# Shaping a nanobody against ribosome-binding factor A

Ribosome-binding factor A is a bacterial protein that helps the small ribosomal subunit mature. The site considered here spans its β-sheet and adjoining helical surfaces.

Target sequence: MEYKRADRVADVLQRTIAELLYRRVRDPRLTKITITGVKLSDDLRYAKVFYCMTGTVEERDQAAAALDKATPFIRREVGQRVHMKYLPTLTFLYDESFDYGEKIERLLHELRHDE

Starting nanobody (VHH): QVQLQESGGGLVMTGGSLRLSCAVSGRASSVYNMAWFRQAPGKEREFVSGMKVSDGSTYSADSVKDRFTISRDKTKNTVYLQMNSLKPEDTAVYYCAALPHYAARILTTDFDYDYWGQGTQVTVSS

A model of the two together, with the target as the first chain:
């Protein structure tokens, strides 16, 4: 039951946070962020919020800092929209699975040019 | 994906020093955050010191910040914990932890980290 409940809550959080970023956050550093998933602890107190974006390392660093600064606002807005007994802390983590595919493509490109 | 192996634990006298090592293998280049945690008998696992790989910045718990230093040897894929001025209350199993995701701040909760070593015992005696 707790496993299944954590998954259901994680889905609601993902949709809610994605909508908040689209509708309520005006920071230009955050306009290209896509929420890719949420993982919630079994006790429902901690949430990892995964996201991706295209851009340079500097742009990703700036987006991460902006998300960190916006976290109290996002968490409060989630609390107003999702009826939970307690509101998890939110930690925003970059989803490198997109970058993994780009690394493979770059490696294949290098092989064609160099041998 | 990522494997972590701690070493360097042992028995040391109060006031002594010890250096723990954490060898990172597998997809080591994908690791963005590293930390040391510890668990004393009868206590929950607690954060000790952490590092962002991208810029080398570090953060340590208040109880150890003047005595313990986390560092990294990029060429060996190894993270260290230098422990000085050891006290009996530092006695614990020390764990290396890794997160293959970029984050804005050094993370201090064990749920934050995806990969864990098996731990190495540190015992500080009088």
């Amino acid at each position: 039951m707790e496993y299944k409940r954590a998954d259901r809550v994680a889905d609601v959080l993902q949709r809610t946070i994605a909508e908040l970023l689209y509708r309520r956050v005006r920071d230009p550093r955050l306009t290209k962020i896509t929420i890719t998933g949420v993982k919630l602890s079994d006790d429902l107190r901690y949430a990892k919020v995964f996201y991706c974006m295209t851009g340079t390392v500097e742009e990703r660093d700036q987006a991460a800092a902006a998300l960190d600064k916006a976290t109290p606002f996002i968490r409060r807005e989630v609390g107003q929209r999702v009826h939970m007994k307690y509101l998890p802390t939110l930690t925003f983590l970059y989803d490198e699975s997109f970058d993994y595919g780009e690394k493979i493509e770059r490696l294949l490109h290098e092989l064609r040019h160099d041998e | 994906q990522v494997q972590l192996q701690e070493s360097g634990g042992g028995l040391v006298m109060t006031g002594g020093s010890l250096r723990l090592s954490c060898a990172v293998s597998g997809r080591a280049s994908s690791v963005y955050n590293m930390a040391w945690f510890r668990q004393a008998p009868g206590k929950e696992r607690e954060f000790v010191s952490g590092m962002k790989v991208s810029d080398g910045s570090t953060y340590s718990a208040d109880s150890v910040k003047d005595r313990f230093t986390i560092s990294r040897d990029k060429t060996k894929n190894t993270v260290y914990l230098q422990m000085n001025s050891l006290k009996p209350e530092d006695t614990a199993v020390y764990y290396c932890a890794a997160l293959p995701h970029y984050a804005a701040r050094i993370l201090t909760t064990d749920f934050d980290y995806d990969y864990w070593g098996q731990g190495t015992q540190v015992t500080v005696s009088s």

All structures and binding effects described here are computed, not measured. Numbering runs sequentially along each chain and follows no antibody scheme. Substitutions are always in the binder, and each variant is compared with the reference, the best design so far.

In the starting model, the binder's CDR3 loop supplies most of the interface. Its H101 and Y102 hydrogen-bond to the backbone of target Y94, its R105 forms a salt bridge with target D68, and its F111 rests among target K39, L40, S41, Y46 and K48.

## CDR3 along the sheet

Problem: What does D112V do beside target K48 and T91?

Solution: Predicted binding is essentially unchanged, and the reference keeps D112. The aspartate only grazes those residues, whereas valine settles against both. Closer nonpolar contact may simply offset the loss of a negative charge near the lysine.

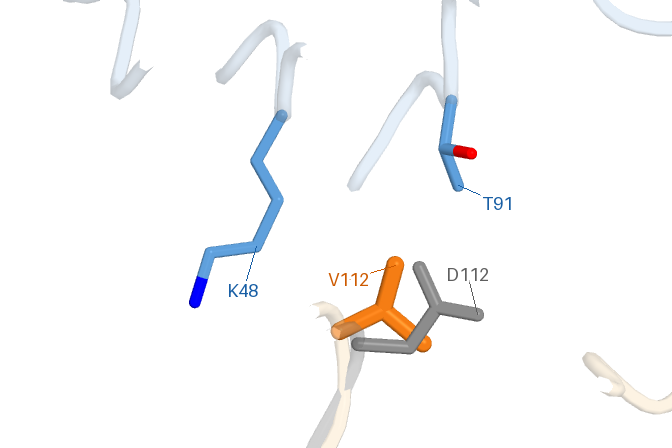
D112V beside target K48 and T91, with the old side chain in gray, the new one in orange and the target residues in blue. Only one of the repeated predictions is pictured each time, with dashes for its possible hydrogen bonds; the text counts only contacts that most of the models share.

Problem: How does A103I fare next to the target strand carrying F92 and L93?

Solution: It is predicted to impair binding severely, so A103 stays. Alanine brushes both residues. Isoleucine presses on target L93, but binder A104 loses contact with target D68, suggesting that the branched side chain displaces its neighbour.

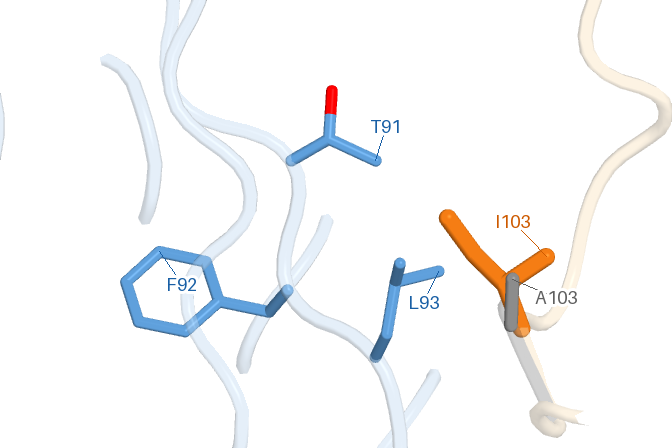
A103I beside target T91, F92 and L93.

Problem: What follows from combining L107G, F111Y and Y113M?

Solution: A large impairment of binding is predicted, and the variant is dropped. In the reference, L107 lies against target T91, F111 occupies the patch around target Y46, and Y113 skims target K48. The variant cannot be placed reliably on the target. Glycine may loosen the loop, or the added hydroxyl may crowd the patch, but neither effect is isolated.

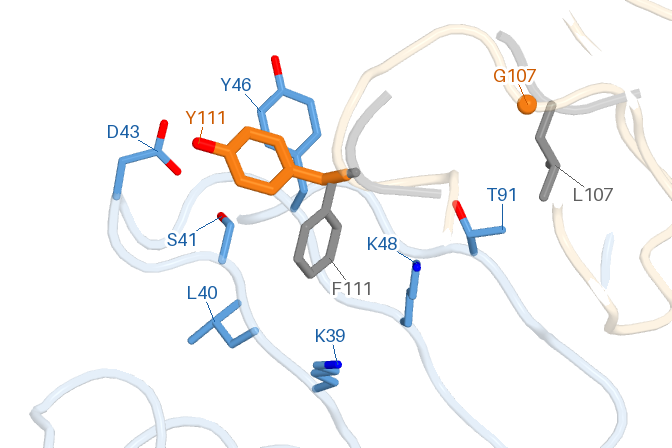
F111Y and L107G with target K39, L40, S41, Y46, K48 and T91.

Problem: How does the binder respond to L99F, Y102K and F111Q?

Solution: Together they are predicted to impair binding greatly, and none is kept. Beforehand, L99 touches target L93, Y102 lies against target D61 and A64, and F111 covers its patch. No dependable arrangement emerges afterwards. Replacing two aromatic rings with flexible polar chains plausibly removes important packing, though the extra bulk at 99 could also contribute.

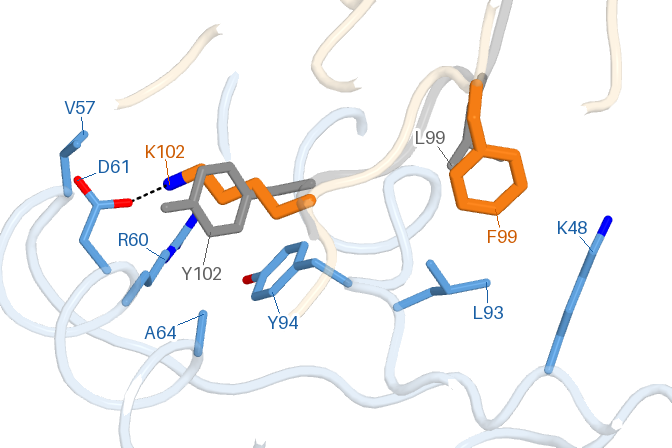
Y102K and L99F with target D61, A64, L93 and Y94.

## CDR1 and the target's helices

Problem: What does the charge reversal R27E do in CDR1?

Solution: It leaves predicted binding about the same, and R27 remains. Arginine only glances off target Y100, and glutamate finds no lasting partner, so charge seems to matter little at this peripheral position.

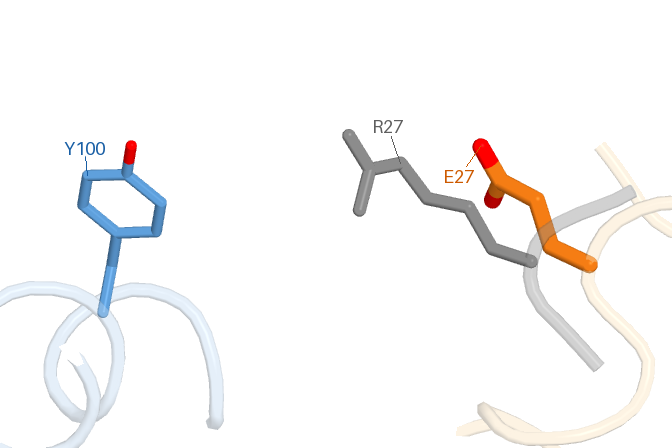
R27E near target Y100.

Problem: What happens with R27S, A104M and Y113P?

Solution: This set is predicted to impair binding sharply and is discarded. R27 and Y113 have only marginal target contacts in the reference, while A104 sits against target A64 and D68. The variant's placement is uncertain. Methionine may be too long to fit against the helix, or proline may distort CDR3.

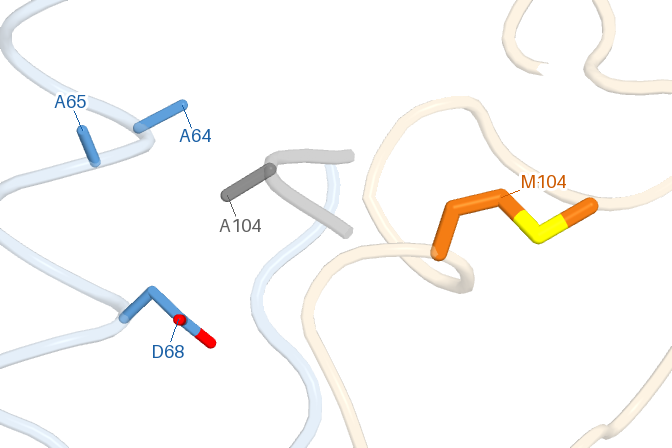
A104M, overlaid on the reference pose, with target A64, A65 and D68.

Problem: How does Y32K fare opposite target E96?

Solution: It is predicted to improve binding, and this variant becomes the reference. Both tyrosine and lysine lean on target E96, so the contacts alone do not explain the gain. A positive charge near the glutamate may help, although no salt bridge appears.

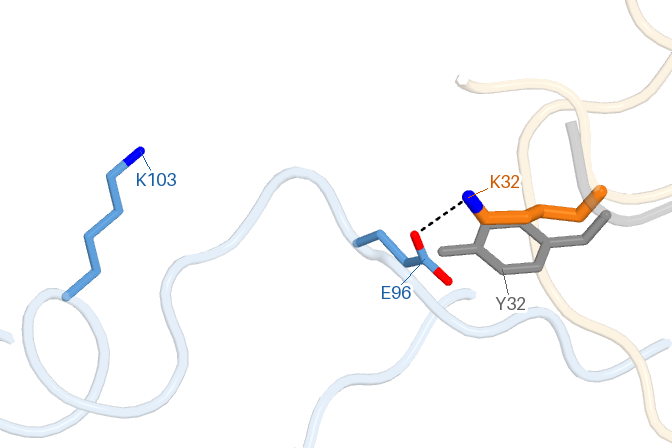
Y32K with target E96 and K103.

## From target Y46 across to E96

Problem: With K32 in place, what do P100T, L107T and T109I do?

Solution: The combination is predicted to improve binding, and all three enter the reference. I109 keeps threonine's contact with target Y46 and also reaches T89. T100 lightly touches target E96, where proline had no stable partner, and T107 makes less contact with target T91 than leucine did.

Elsewhere, binder D112 now rests on target T91 and hydrogen-bonds to it. Binder Y102 loses its hydrogen bond to target D61, and binder D114 its salt bridge to target K48. Broader hydrophobic packing at 109 is a plausible contributor, but this variant cannot apportion the credit.

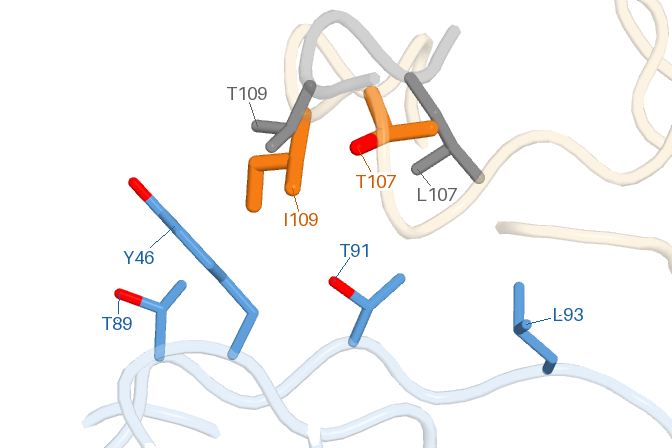
T109I and L107T with target Y46, T89, T91 and L93.

Problem: What is the effect of K32N, H101Q and I109P?

Solution: They are predicted to impair binding heavily, so the reference stands. Q101 still meets target F50 and L93 but lacks histidine's contact with E96 and its hydrogen bond to the Y94 backbone. P109 holds target Y46 but not T89, while N32 only skims target E96, as K32 does in the current reference. Binder Y102 also loses its backbone hydrogen bond to E96. These losses apparently outweigh the restored salt bridge from binder D114 to target K48.

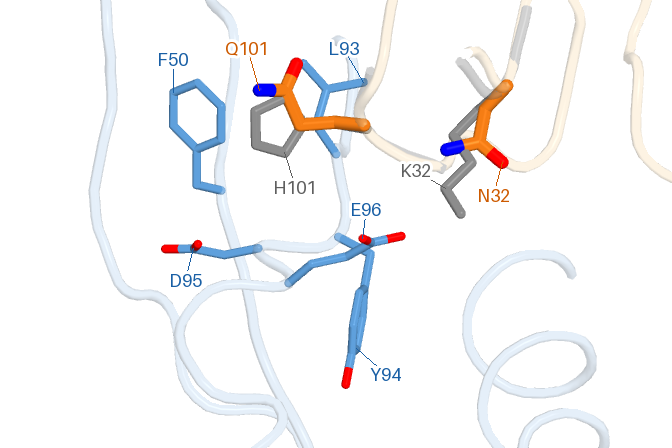
H101Q and K32N with target F50, L93, Y94 and E96.

Problem: What does T107Y do over target T91?

Solution: A severe impairment of binding is predicted, and T107 is retained. Threonine hardly reaches target T91, whereas tyrosine lies on T91 and L93, and binder Y102 regains its hydrogen bond to target D61. These added contacts do not explain the outcome. One possibility is that accommodating the large ring strains the loop.

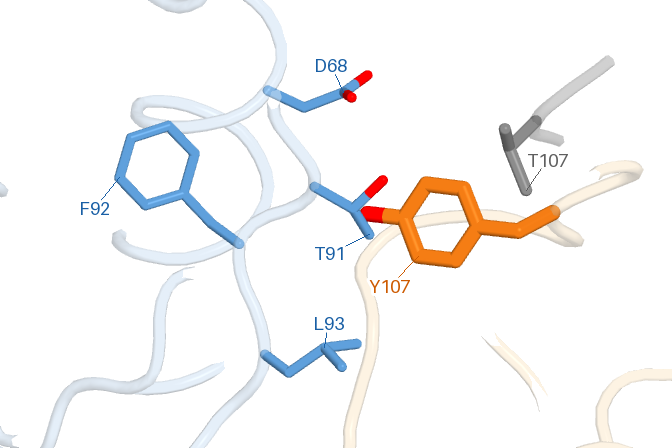
T107Y with target D68, T91, F92 and L93.

Problem: How do Y102K, A104E and I109T fare together?

Solution: The variant is predicted to impair binding greatly and is set aside. In the reference, Y102 and A104 meet the target helix at A64, and I109 spans target Y46 and T89. The new complex is too uncertain to read. Glutamate at 104 could repel target D68, while the other substitutions remove hydrophobic surface.

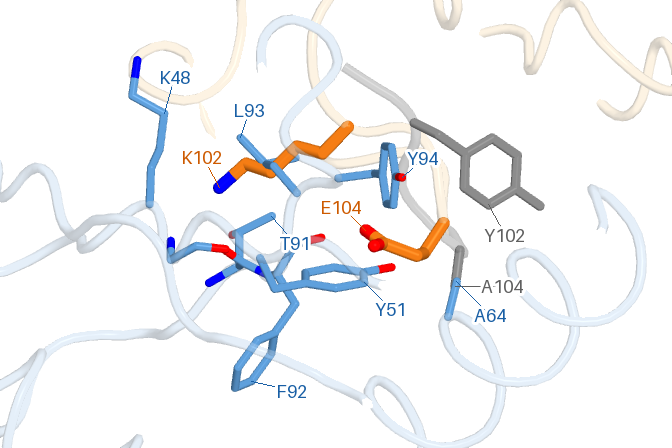
Y102K and A104E, overlaid on the reference pose, with target A64, F92, L93 and Y94.

Problem: What comes of T107S?

Solution: Little change in binding is predicted, and the reference keeps threonine. Serine gives up the faint contact with target T91, and binder I109 slips off target T89. Neither contact appears essential.

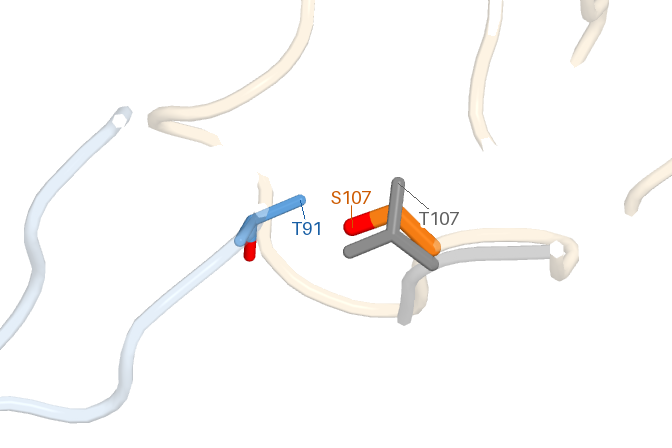
T107S beside target T91.

Problem: What happens when I109G removes the side chain facing target Y46?

Solution: The substitution is predicted to impair binding, so I109 stays. Isoleucine covers target Y46 and T89, while glycine holds on to neither. Since the previous variant loses the T89 contact without evident cost, lost packing on Y46 or added backbone flexibility is the likelier cause.

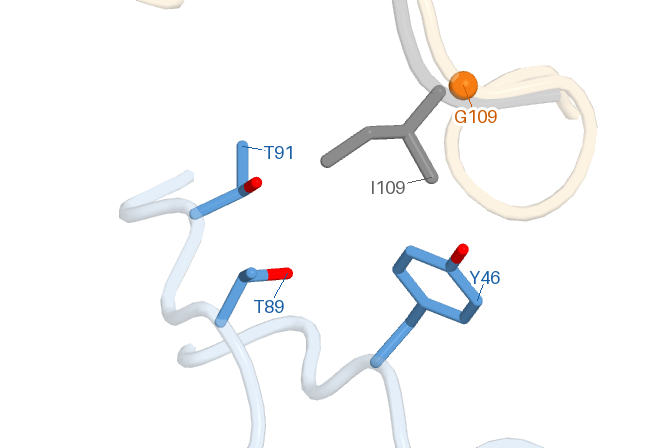
I109G with target Y46, T89 and T91.

## Around target K48, L93 and E96

Problem: How does the interface respond to H101L, F111I and D114E?

Solution: Binding is predicted to be strongly impaired, and none is carried forward. L101 only brushes target F50, L93 and Y94, and its side chain cannot supply histidine's hydrogen bond. I111 retains just target Y46 from phenylalanine's broad patch, and E114 loses aspartate's slight contact with target K48.

Neighbouring residues shift too. Binder L99 leaves target L93, and binder A104 trades target D68 for L67. Binder Y102 loses its backbone hydrogen bond to target E96 while gaining a bond to D61 and packing against Y94. The pattern suggests that the whole loop sits differently.

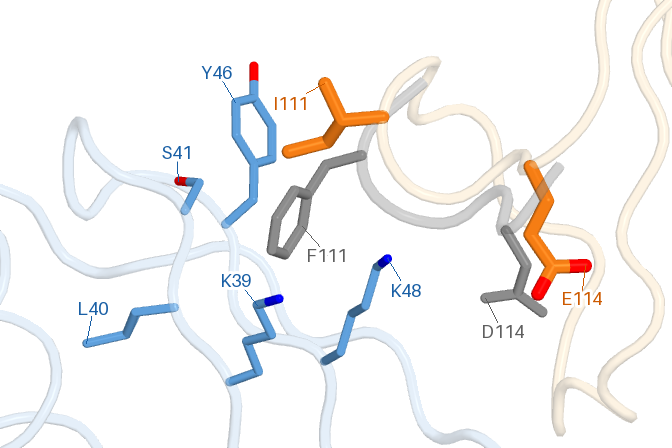
F111I and D114E with target K39, L40, S41, Y46 and K48.

Problem: What does K32H do opposite target E96?

Solution: Predicted binding holds level, and K32 remains. Histidine hydrogen-bonds to the glutamate that lysine only grazes. A direct bond may compensate for a looser charge attraction, making either side chain suitable.

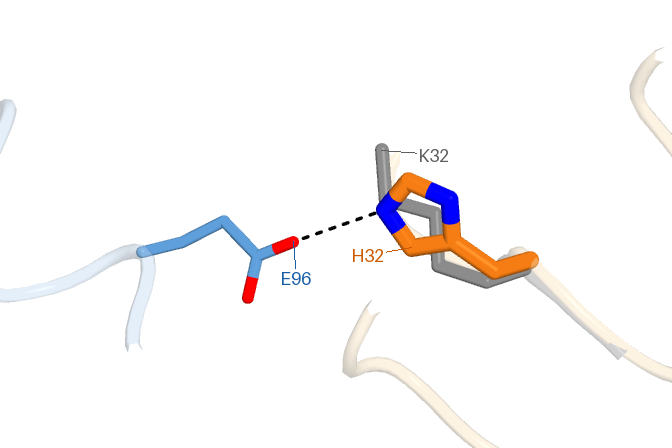
K32H beside target E96.

Problem: How does D114G fare near target K48?

Solution: No appreciable effect on binding is predicted, and the reference is unchanged. The aspartate's salt bridge is already absent from the reference, so glycine removes only a marginal contact with target K48.

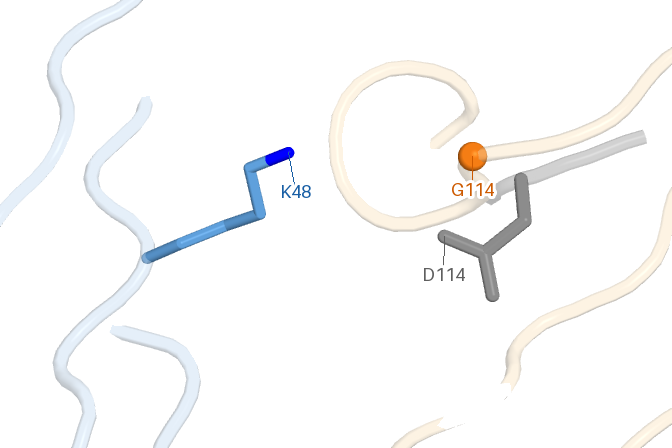
D114G near target K48.

Problem: What follows from T100I?

Solution: This substitution is predicted to leave binding much as it is, so T100 stays. Both residues make only fleeting contact with target E96, suggesting that polarity here matters little. Binder H101 gains a hydrogen bond to the E96 backbone without evident benefit.

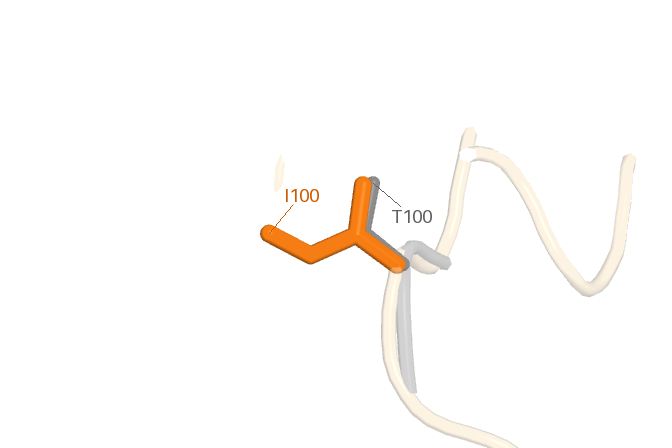
T100I, with no target residue close enough to be drawn.

Problem: What do L99P, Y102F and A103K do together?

Solution: They are predicted to impair binding drastically and are not adopted. In the reference, L99 and A103 lie by target L93, and the Y102 backbone bonds to target Y94 and E96. The variant has no trustworthy placement. Phenylalanine could in principle keep those backbone bonds, so proline's rigidity or lysine's bulk may be responsible, though the lost hydroxyl cannot be excluded.

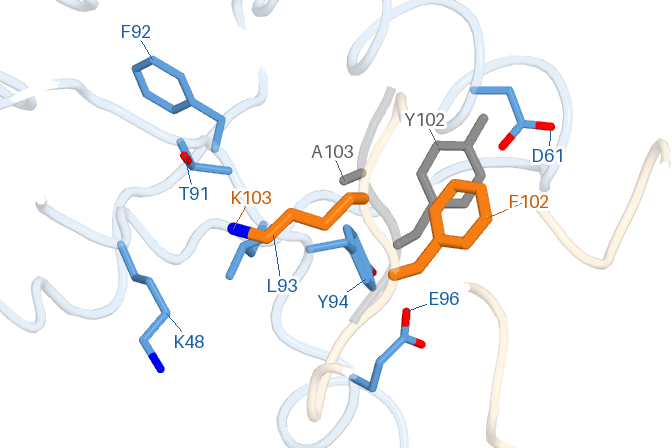
Y102F and A103K, overlaid on the reference pose, with target D61, F92, L93, Y94 and E96.

## The interface as a whole

The best design carries Y32K, P100T, L107T and T109I, which together are predicted to improve binding greatly over the start. Its interface is modelled with confidence.

Final sequence: QVQLQESGGGLVMTGGSLRLSCAVSGRASSVKNMAWFRQAPGKEREFVSGMKVSDGSTYSADSVKDRFTISRDKTKNTVYLQMNSLKPEDTAVYYCAALTHYAARITTIDFDYDYWGQGTQVTVSS

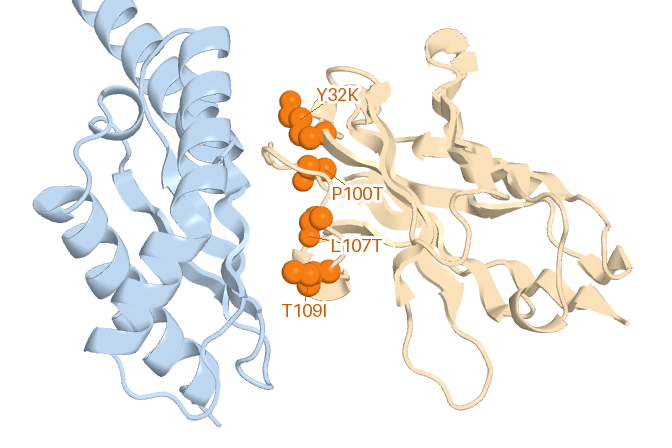
The final complex, with the target in pale blue, the binder in pale orange and side chains that differ from the start as orange spheres.

The predictions favor a CDR3 that lies along the target strand from T89 to Y94. Binder L99 and H101 cover target L93, H101 and Y102 hydrogen-bond to the target's Y94 backbone, and R105 pairs with target D68. An aromatic F111 fills the patch around target Y46 and K48, with hydrophobic I109 alongside. Support for positions 99, 101, 102, 104 and 111 comes from contacts and combined substitutions, and support for R105 from contacts alone.

Around this core, the models prefer lysine or histidine at binder position 32, facing target E96, along with alanine at 103 and 104 and a small residue such as threonine or serine at 107. Positions 27, 100 and 114 tolerate the single substitutions tried. So does 112 in the starting design, before its hydrogen bond to target T91 forms.

The predictions argue against bulk at 103, a large ring at 107, glycine at 109, and combinations that replace the rings at 101, 102 or 111 or introduce proline into CDR3. On this target, preserving the loop's fit appears to matter more than adding contacts.